# A minibinder for Caldisericum exile ribonuclease H

The binder covers an exposed β-strand edge of ribonuclease H from Caldisericum exile, together with the helical surface beside it.

Target sequence: MLEIYTDGASRGNPGEAAISFIFVKNNKIIYVSSEYIGIATNNLAEYLAIIKSLEEAKKRESKSVKLYSDSLLAISQINGKYKIKSKDLLPLYEKIKNLINDFENLIFEHISRESKYTKIADYMCTLILGPK

Starting binder, 66 residues: KKIKLDVIFDDVDDPENPEVLIKALAPFVEEGLKKAKKGEIKIKLYVSSKEFKKELKKEKKELEEN

Predicted structure:
């Protein structure tokens, strides 16, 4: 099973934004990616981080994935616990729902921003955006 | 700005302290950023187990001594 940890960061709401994700397999980090995404809200960055990580997992032909995010809103919306009303987020939500079909097993879980891998993802965003 | 950073790990054990990992990565990332083309920056780092383990051991030792 591949574990994914994502983070989206924005310097303002909206502001200059970056995403990061970390692939963990057999308790080892195997891949880290970080990318500047332009001007975005924090919620849009969080959604894009999930999308980009799943697209990379698909390229690697990963069949079983557990994805962790510190965005309670994104995780709750993707898991069907909250309705999505934002016109800006709806296309990204739909893209995630379609990506689910490319995996045999895909689990989305909320995790504290104080978790080890989430702290690393946050640092990688800081490398792209510069100091806070 | 088009900045993307990819770090590929080869057989690297996961440190319990993320600060140690971050400090070990920093010099490799900074060197990559200095060499990147102005305007569009795509950095791909291949961290070998030997080179990274050496830097990781250095950072772990410094943390324990302080």
């Amino acid at each position: 099973m591949l574990e994914i940890y994502t983070d989206g960061a924005s310097r303002g709401n909206p502001g200059e934004a970056a995403i990061s994700f970390i692939f963990v397999k057999n308790n080892k980090i195997i891949y880290v990616s970080s990318e500047y995404i332009g001007i975005a809200t924090n919620n849009l960055a969080e959604y894009l981080a999930i999308i980009k990580s799943l697209e990379e997992a698909k390229k690697r032909e990963s069949k079983s994935v557990k994805l962790y995010s510190d965005s309670l809103l994104a995780i709750s919306q993707i898991n069907g616990k909250y309705k999505i009303k934002s016109k800006d987020l709806l296309p990204l939500y739909e893209k995630i729902k379609n990506l689910i079909n490319d995996f045999e097993n895909l689990i989305f879980e909320h995790i504290s921003r104080e978790s080890k891998y989430t702290k690393i993802a946050d640092y990688m965003c800081t490398l792209i955006l510069g100091p806070k | 700005k088009k900045i993307k950073l990819d770090v590929i790990f080869d057989d690297v054990d996961d440190p319990e302290n993320p600060e140690v990992l971050i400090k070990a990565l920093a010099p490799f990332v900074e060197e990559g950023l200095k060499k990147a083309k102005k305007g569009e920056i795509k950095i791909k780092l291949y961290v070998s187990s030997k080179e990274f383990k050496k830097e990781l051991k250095k950072e772990k030792k410094e943390l324990e001594e302080n």

At the start, the binder's first strand pairs with the target's edge: binder I3, L5, V7 and F9 make backbone hydrogen bonds to target Y36, S34, V32 and I30, respectively. An acidic loop follows, reaching target K28 and K116, and the binder's first helix lies against target I120, Y123 and L127.

All structures and binding changes here are computed predictions, not laboratory measurements. Each design is made from, and compared with, the best one so far, called the parent.

## The acidic loop and the start of the first helix

With D14Q/E16D, predicted binding comes out stronger than for the parent. Binder D14 has a salt bridge to target K116, and it hydrogen-bonds to and rests against target Y117. Q14 instead lies along target K28 and I29 and hydrogen-bonds to the I29 backbone, a good partner for a neutral amide. Meanwhile binder D16 takes over the salt bridge to target K116, which the longer glutamate only grazes. The loop may profit from this division of labour, though neither mutation can be credited alone. Both are carried forward.

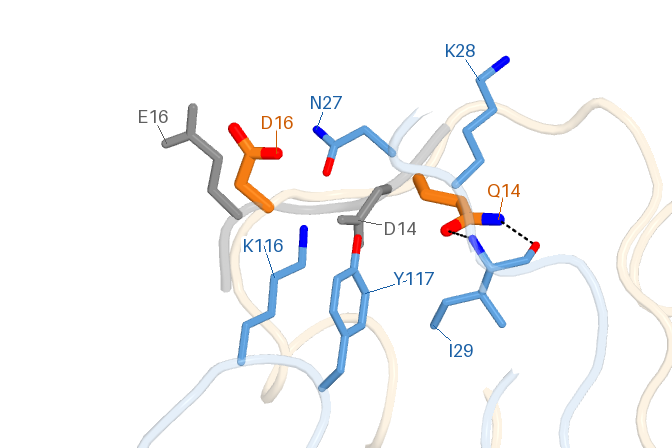
D14Q/E16D near target K28, I29, K116 and Y117, with old side chains in gray, new ones in orange and target residues in blue. These views use one predicted model apiece and draw its polar contacts as dashes; only those that persist from model to model count as bonds in the text.

L21M appears beneficial to predicted binding. Leucine and methionine at this first-helix position both sit against target I120. Farther along the helix, binder V29 gains contact with target Y123 and binder L33 with target L127, while binder D16 loses its salt bridge. The flexible, unbranched methionine may let the helix settle more comfortably on this nonpolar surface. This design becomes the parent.

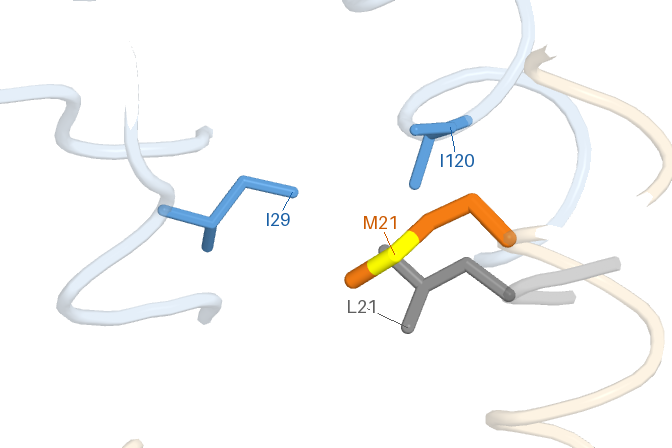
L21M beside target I29 and I120.

## The paired strand and the adjoining loop

The modelled interface after I8K/Q14M is plausibly much less stable. Binder I8, in the strand, leans on the ring of target Y31, whereas K8 merely brushes target I30. In the loop, M14 moves onto target K116, Y117 and I120, giving up glutamine's hydrogen bond to the target I29 backbone. Either the lost ring packing or the lost polar anchor could be responsible. Neither mutation is kept.

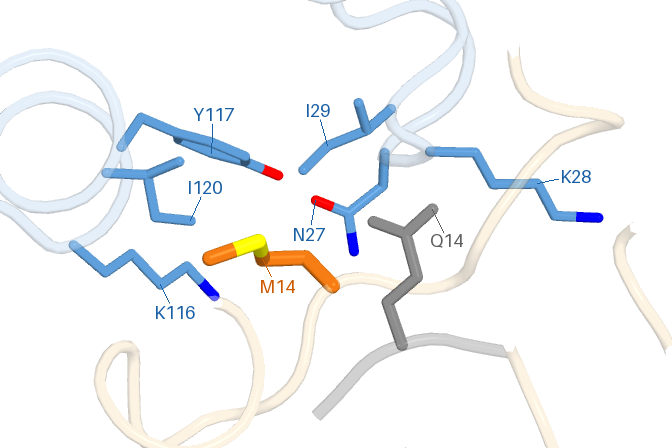
Q14M among target K28, I29, K116, Y117 and I120.

With K4N/D6I, computed binding comes out far weaker than for the parent. Binder position 4 stays against target E35 with either side chain. Binder I6 still touches target Y31, but it cannot make the hydrogen bonds that D6 makes to target Y31 and S33. Those hydroxyl groups probably want a polar partner on this face of the strand, although K4N may share the blame. The parent is unchanged.

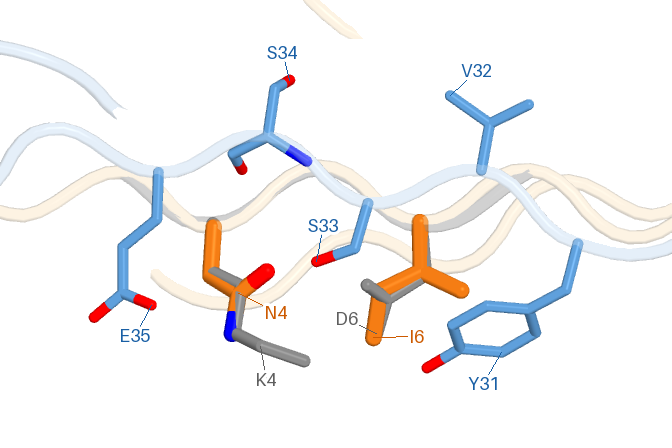
K4N/D6I opposite the target strand from Y31 to E35.

## The binder's helices and the target's helical face

K50E appears inconsequential for predicted binding. The position lies in the binder's second helix, and neither lysine nor glutamate makes lasting contact with the target, which probably explains why a charge reversal is tolerated. The mutation is not adopted.

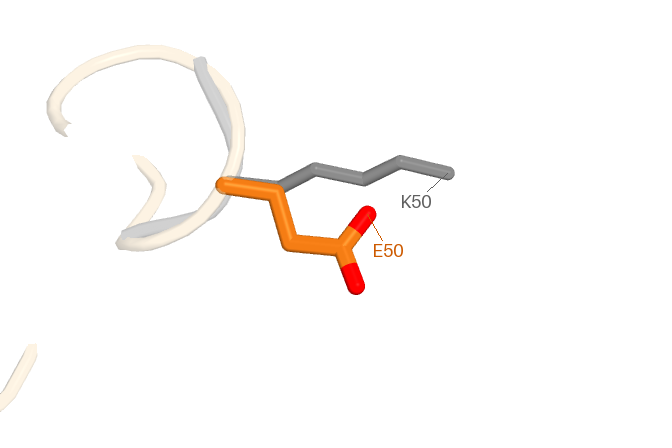
K50E, with no target residue close enough to draw.

The modelled interface after D16Y/I22E is plausibly less stable. Binder loop position 16 hardly reaches target K116 before or after. In the first helix, binder I22 lies against both target I120 and Y123, while E22 keeps only Y123. Binder P18 gains contact with target I120, but packing by binder L5, V29 and L33 is reduced. A carboxylate on this nonpolar patch is a likely cause, though the tyrosine's effect cannot be separated from it. The parent stays.

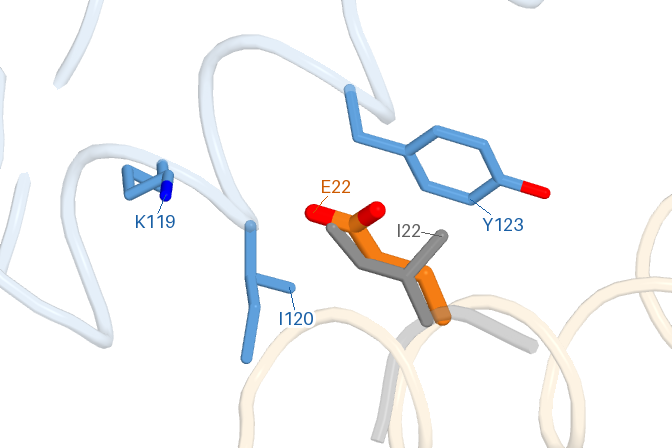
I22E beside target K119, I120 and Y123.

With M21L/A36K, predicted binding comes out weaker than for the parent. Binder M21 touches target I120, but the restored leucine finds no consistent contact, and position 36, later in the same helix, has none either way. Binder D11 and D13 also lose their salt bridges to target K28. The result agrees with the earlier gain from methionine alone, without excluding an effect of A36K. Both mutations are dropped.

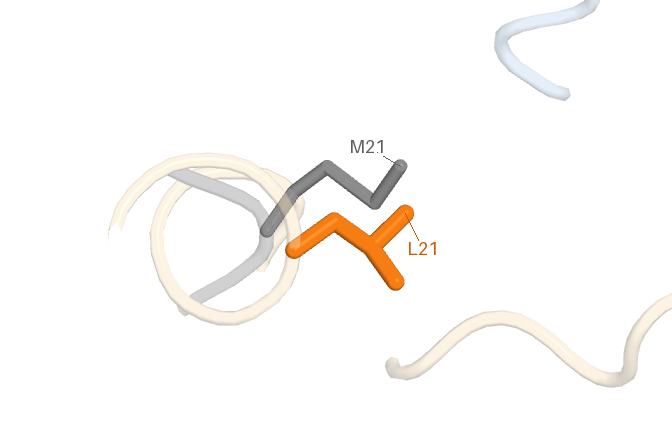
M21L, with the old binder laid onto the new pose and no target residue near enough to draw.

## Where strand, loop and helix meet the target

L5N/D16E appears severely detrimental to predicted binding. In the parent, binder L5 pairs through its backbone with target S34 and rests its side chain on target M124, linking the strand edge to the helical face. Binder D16 only skims target K116. The mutant cannot be placed reliably on the target, so its contacts are unknown. A polar amide in leucine's nonpolar setting seems a likelier cause than a slightly longer acid in the loop, but the two change together. The parent is retained.

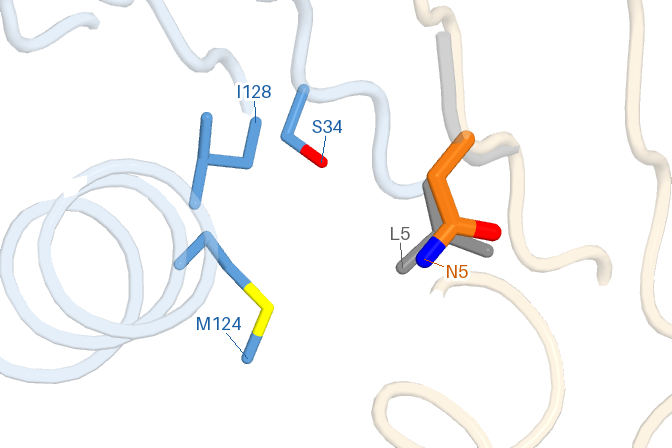
L5N with target S34, M124 and I128.

The computed interface after Q14I is plausibly far less stable. Binder I14 finds nonpolar contact with target V24, I29, K116 and Y117, and binder V12 gains a backbone hydrogen bond to target I29. However, glutamine's own bond to that backbone disappears, as does the backbone hydrogen bond from binder P15 to target K116. This single mutation suggests that glutamine holds the loop in a way that hydrophobic packing does not replace, which also fits the design containing M14. Q14 stays.

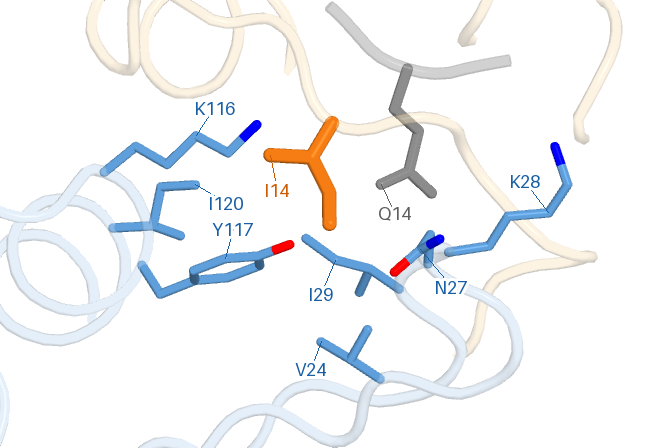
Q14I among target V24, K28, I29, K116 and Y117.

With V12E/V29I, predicted binding comes out much weaker than for the parent. Binder loop position 12 has only marginal contact with target K28 as either residue, so the new acid gains no salt bridge, and binder D13 loses its own. In the helix, binder V29 touches target Y123, M124 and L127, while isoleucine keeps only M124 and L127. Extra charge in an acidic loop or extra bulk under the helix could each disturb the fit. Neither mutation is kept.

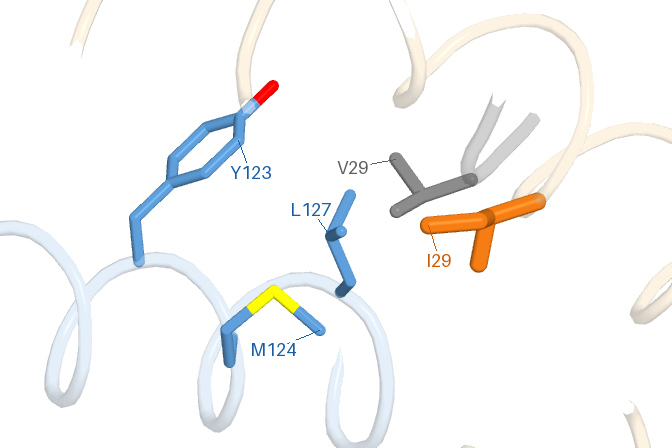
V29I against target Y123, M124 and L127.

P15E appears detrimental to modelled binding. The backbone at this binder position still hydrogen-bonds to target K116, but its neighbours rearrange. Binder Q14 switches its hydrogen bond from the backbone of target I29 to that of N27, and binder D13 loses its salt bridge to target K28. Proline's rigid ring may help preserve the loop's shape, and it remains in the parent.

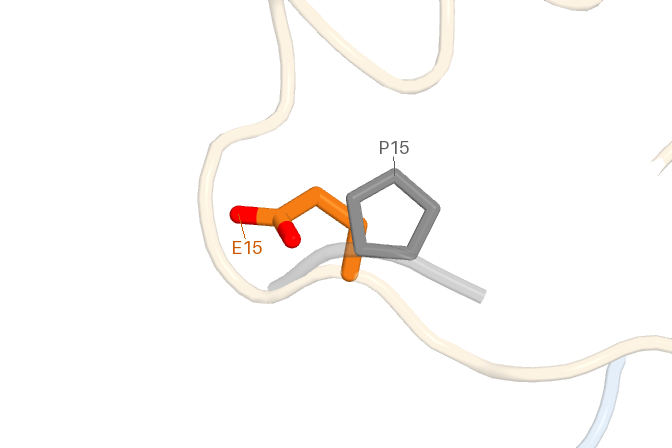
P15E, with no target residue within drawing distance.

## The strand edge and its flanking contacts

The predicted interface after F9W/D11P is plausibly much less stable. Binder F9, at the end of the strand, nestles against target I29 and I30 and pairs with the I30 backbone, while W9 retains only the I29 contact. Binder P11 touches target K28 but cannot replace aspartate's salt bridge, and the one from binder D13 goes too. The larger ring and the uncharged, constrained proline could both loosen the junction of strand and loop. The parent stands.

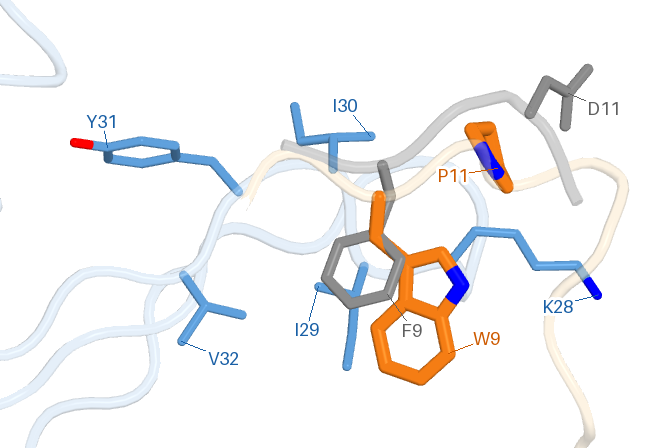
F9W/D11P alongside target residues K28 to V32.

With K4E/F9W, computed binding comes out far weaker than for the parent. Binder position 4 leaves target E35 to hydrogen-bond and pack with target Y31, placing its new negative charge near target E56. Binder W9 now touches target K28 and bonds to the target I29 backbone. The strand slips out of register: binder I3 pairs with target S34 instead of Y36, displacing binder L5. Both designs containing W9 fare badly, which casts suspicion on tryptophan without isolating it. Neither mutation is carried forward.

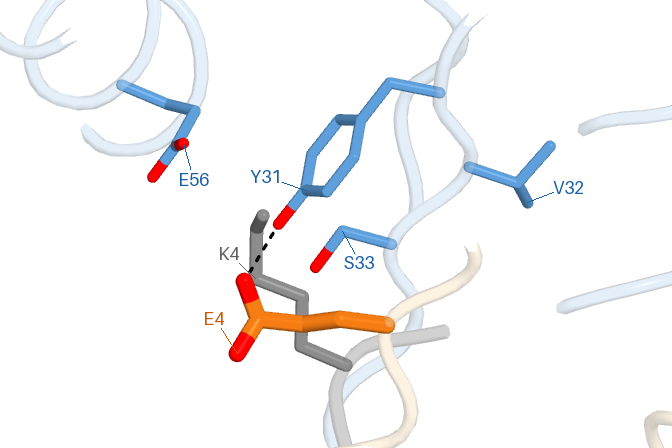
K4E near target Y31, S33 and E56, with the old binder laid onto the new pose.

L5Q/M21R appears highly detrimental to predicted binding. In the parent, binder L5 and M21 cover target M124 and I120, respectively. The mutant has no dependable binding position from which to read contacts. Burying an amide and a charged group against these nonpolar residues would probably be costly, and the result resembles that of the design containing N5. The parent is kept.

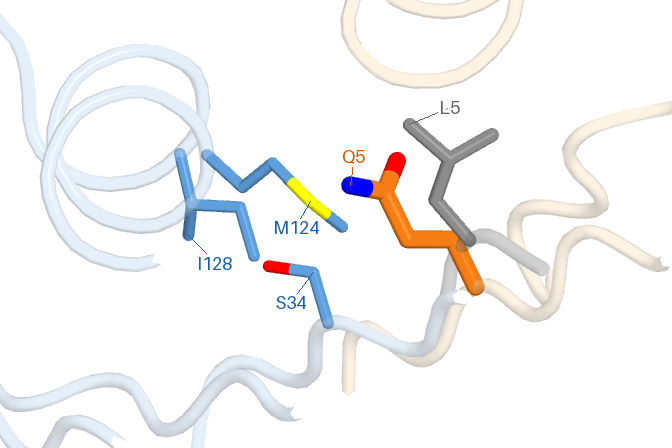
L5Q with target S34, M124 and I128.

## Helix positions at the rim and beyond

The modelled interface after A26G/K60L is plausibly more stable. Binder position 26, in the first helix, just grazes target Y123 as either alanine or glycine. Position 60, in the second helix, has no persistent target contact before or after. Binder V29 actually loses contact with target Y123, and binder L33 with target L127, so the contacts do not explain the gain. Both mutations enter the parent.

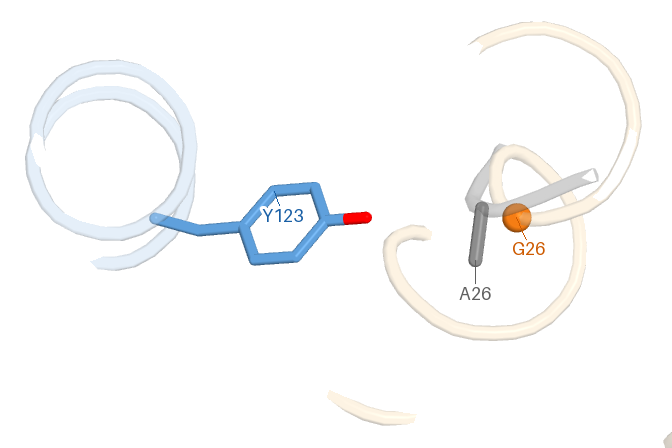
A26G next to target Y123.

With K38D, predicted binding comes out much weaker than for the parent. Neither residue at this first-helix position holds a contact with the target. Elsewhere, binder E19 and K23 gain packing against target I120 and Y123, respectively, while binder V7 loses its packing with target V32, D11 its salt bridge and P15 its hydrogen bond. The effect seems indirect, perhaps because aspartate suits a helix poorly. The mutation is discarded.

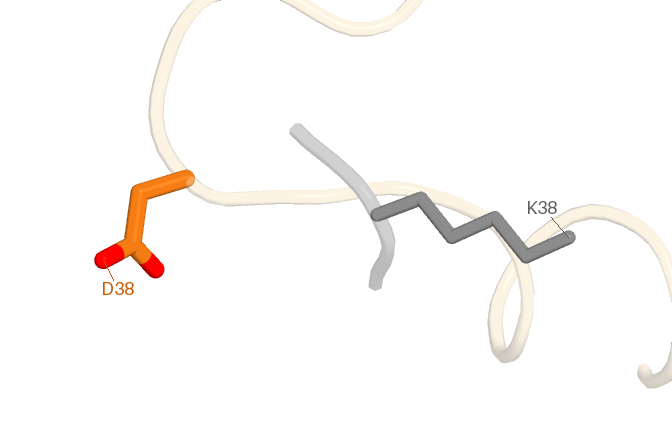
K38D, with the old binder laid onto the new pose and no target residue close enough to show.

## The whole interface

The best design carries D14Q/E16D/L21M/A26G/K60L. It is predicted to bind far better than the starting binder, and its interface is modelled with confidence.

Final sequence: KKIKLDVIFDDVDQPDNPEVMIKALGPFVEEGLKKAKKGEIKIKLYVSSKEFKKELKKELKELEEN

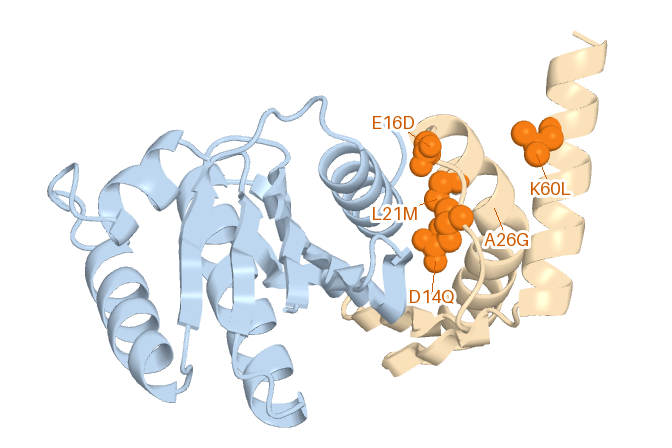
The final complex, with the target in pale blue, the binder in pale orange and side chains that differ from the start as orange spheres.

The predictions favor a binder strand held in register, with positions 3, 5, 7 and 9 paired to target Y36, S34, V32 and I30. The preferred strand has nonpolar side chains at 5 and 8, aspartate at 6 for the hydroxyls of target Y31 and S33, and phenylalanine at 9, although these preferences all come from paired mutations.

In the binder loop, they favor acids at 11 and 13 facing target K28, glutamine at 14 bonded to the target I29 backbone, and proline at 15. In the first helix, they favor methionine at 21 and nonpolar residues at 22 and 29, covering target I120, Y123 and L127. Binder G26 and L60 help as a pair, for reasons that remain unclear.

The models argue against polar or charged side chains on the target's nonpolar helical face, hydrophobic replacements for binder D6 or Q14, tryptophan at binder position 9, and further acids at 12 or 15. They also favor keeping binder K38 over aspartate, since even a position with no direct contact can matter to predicted binding.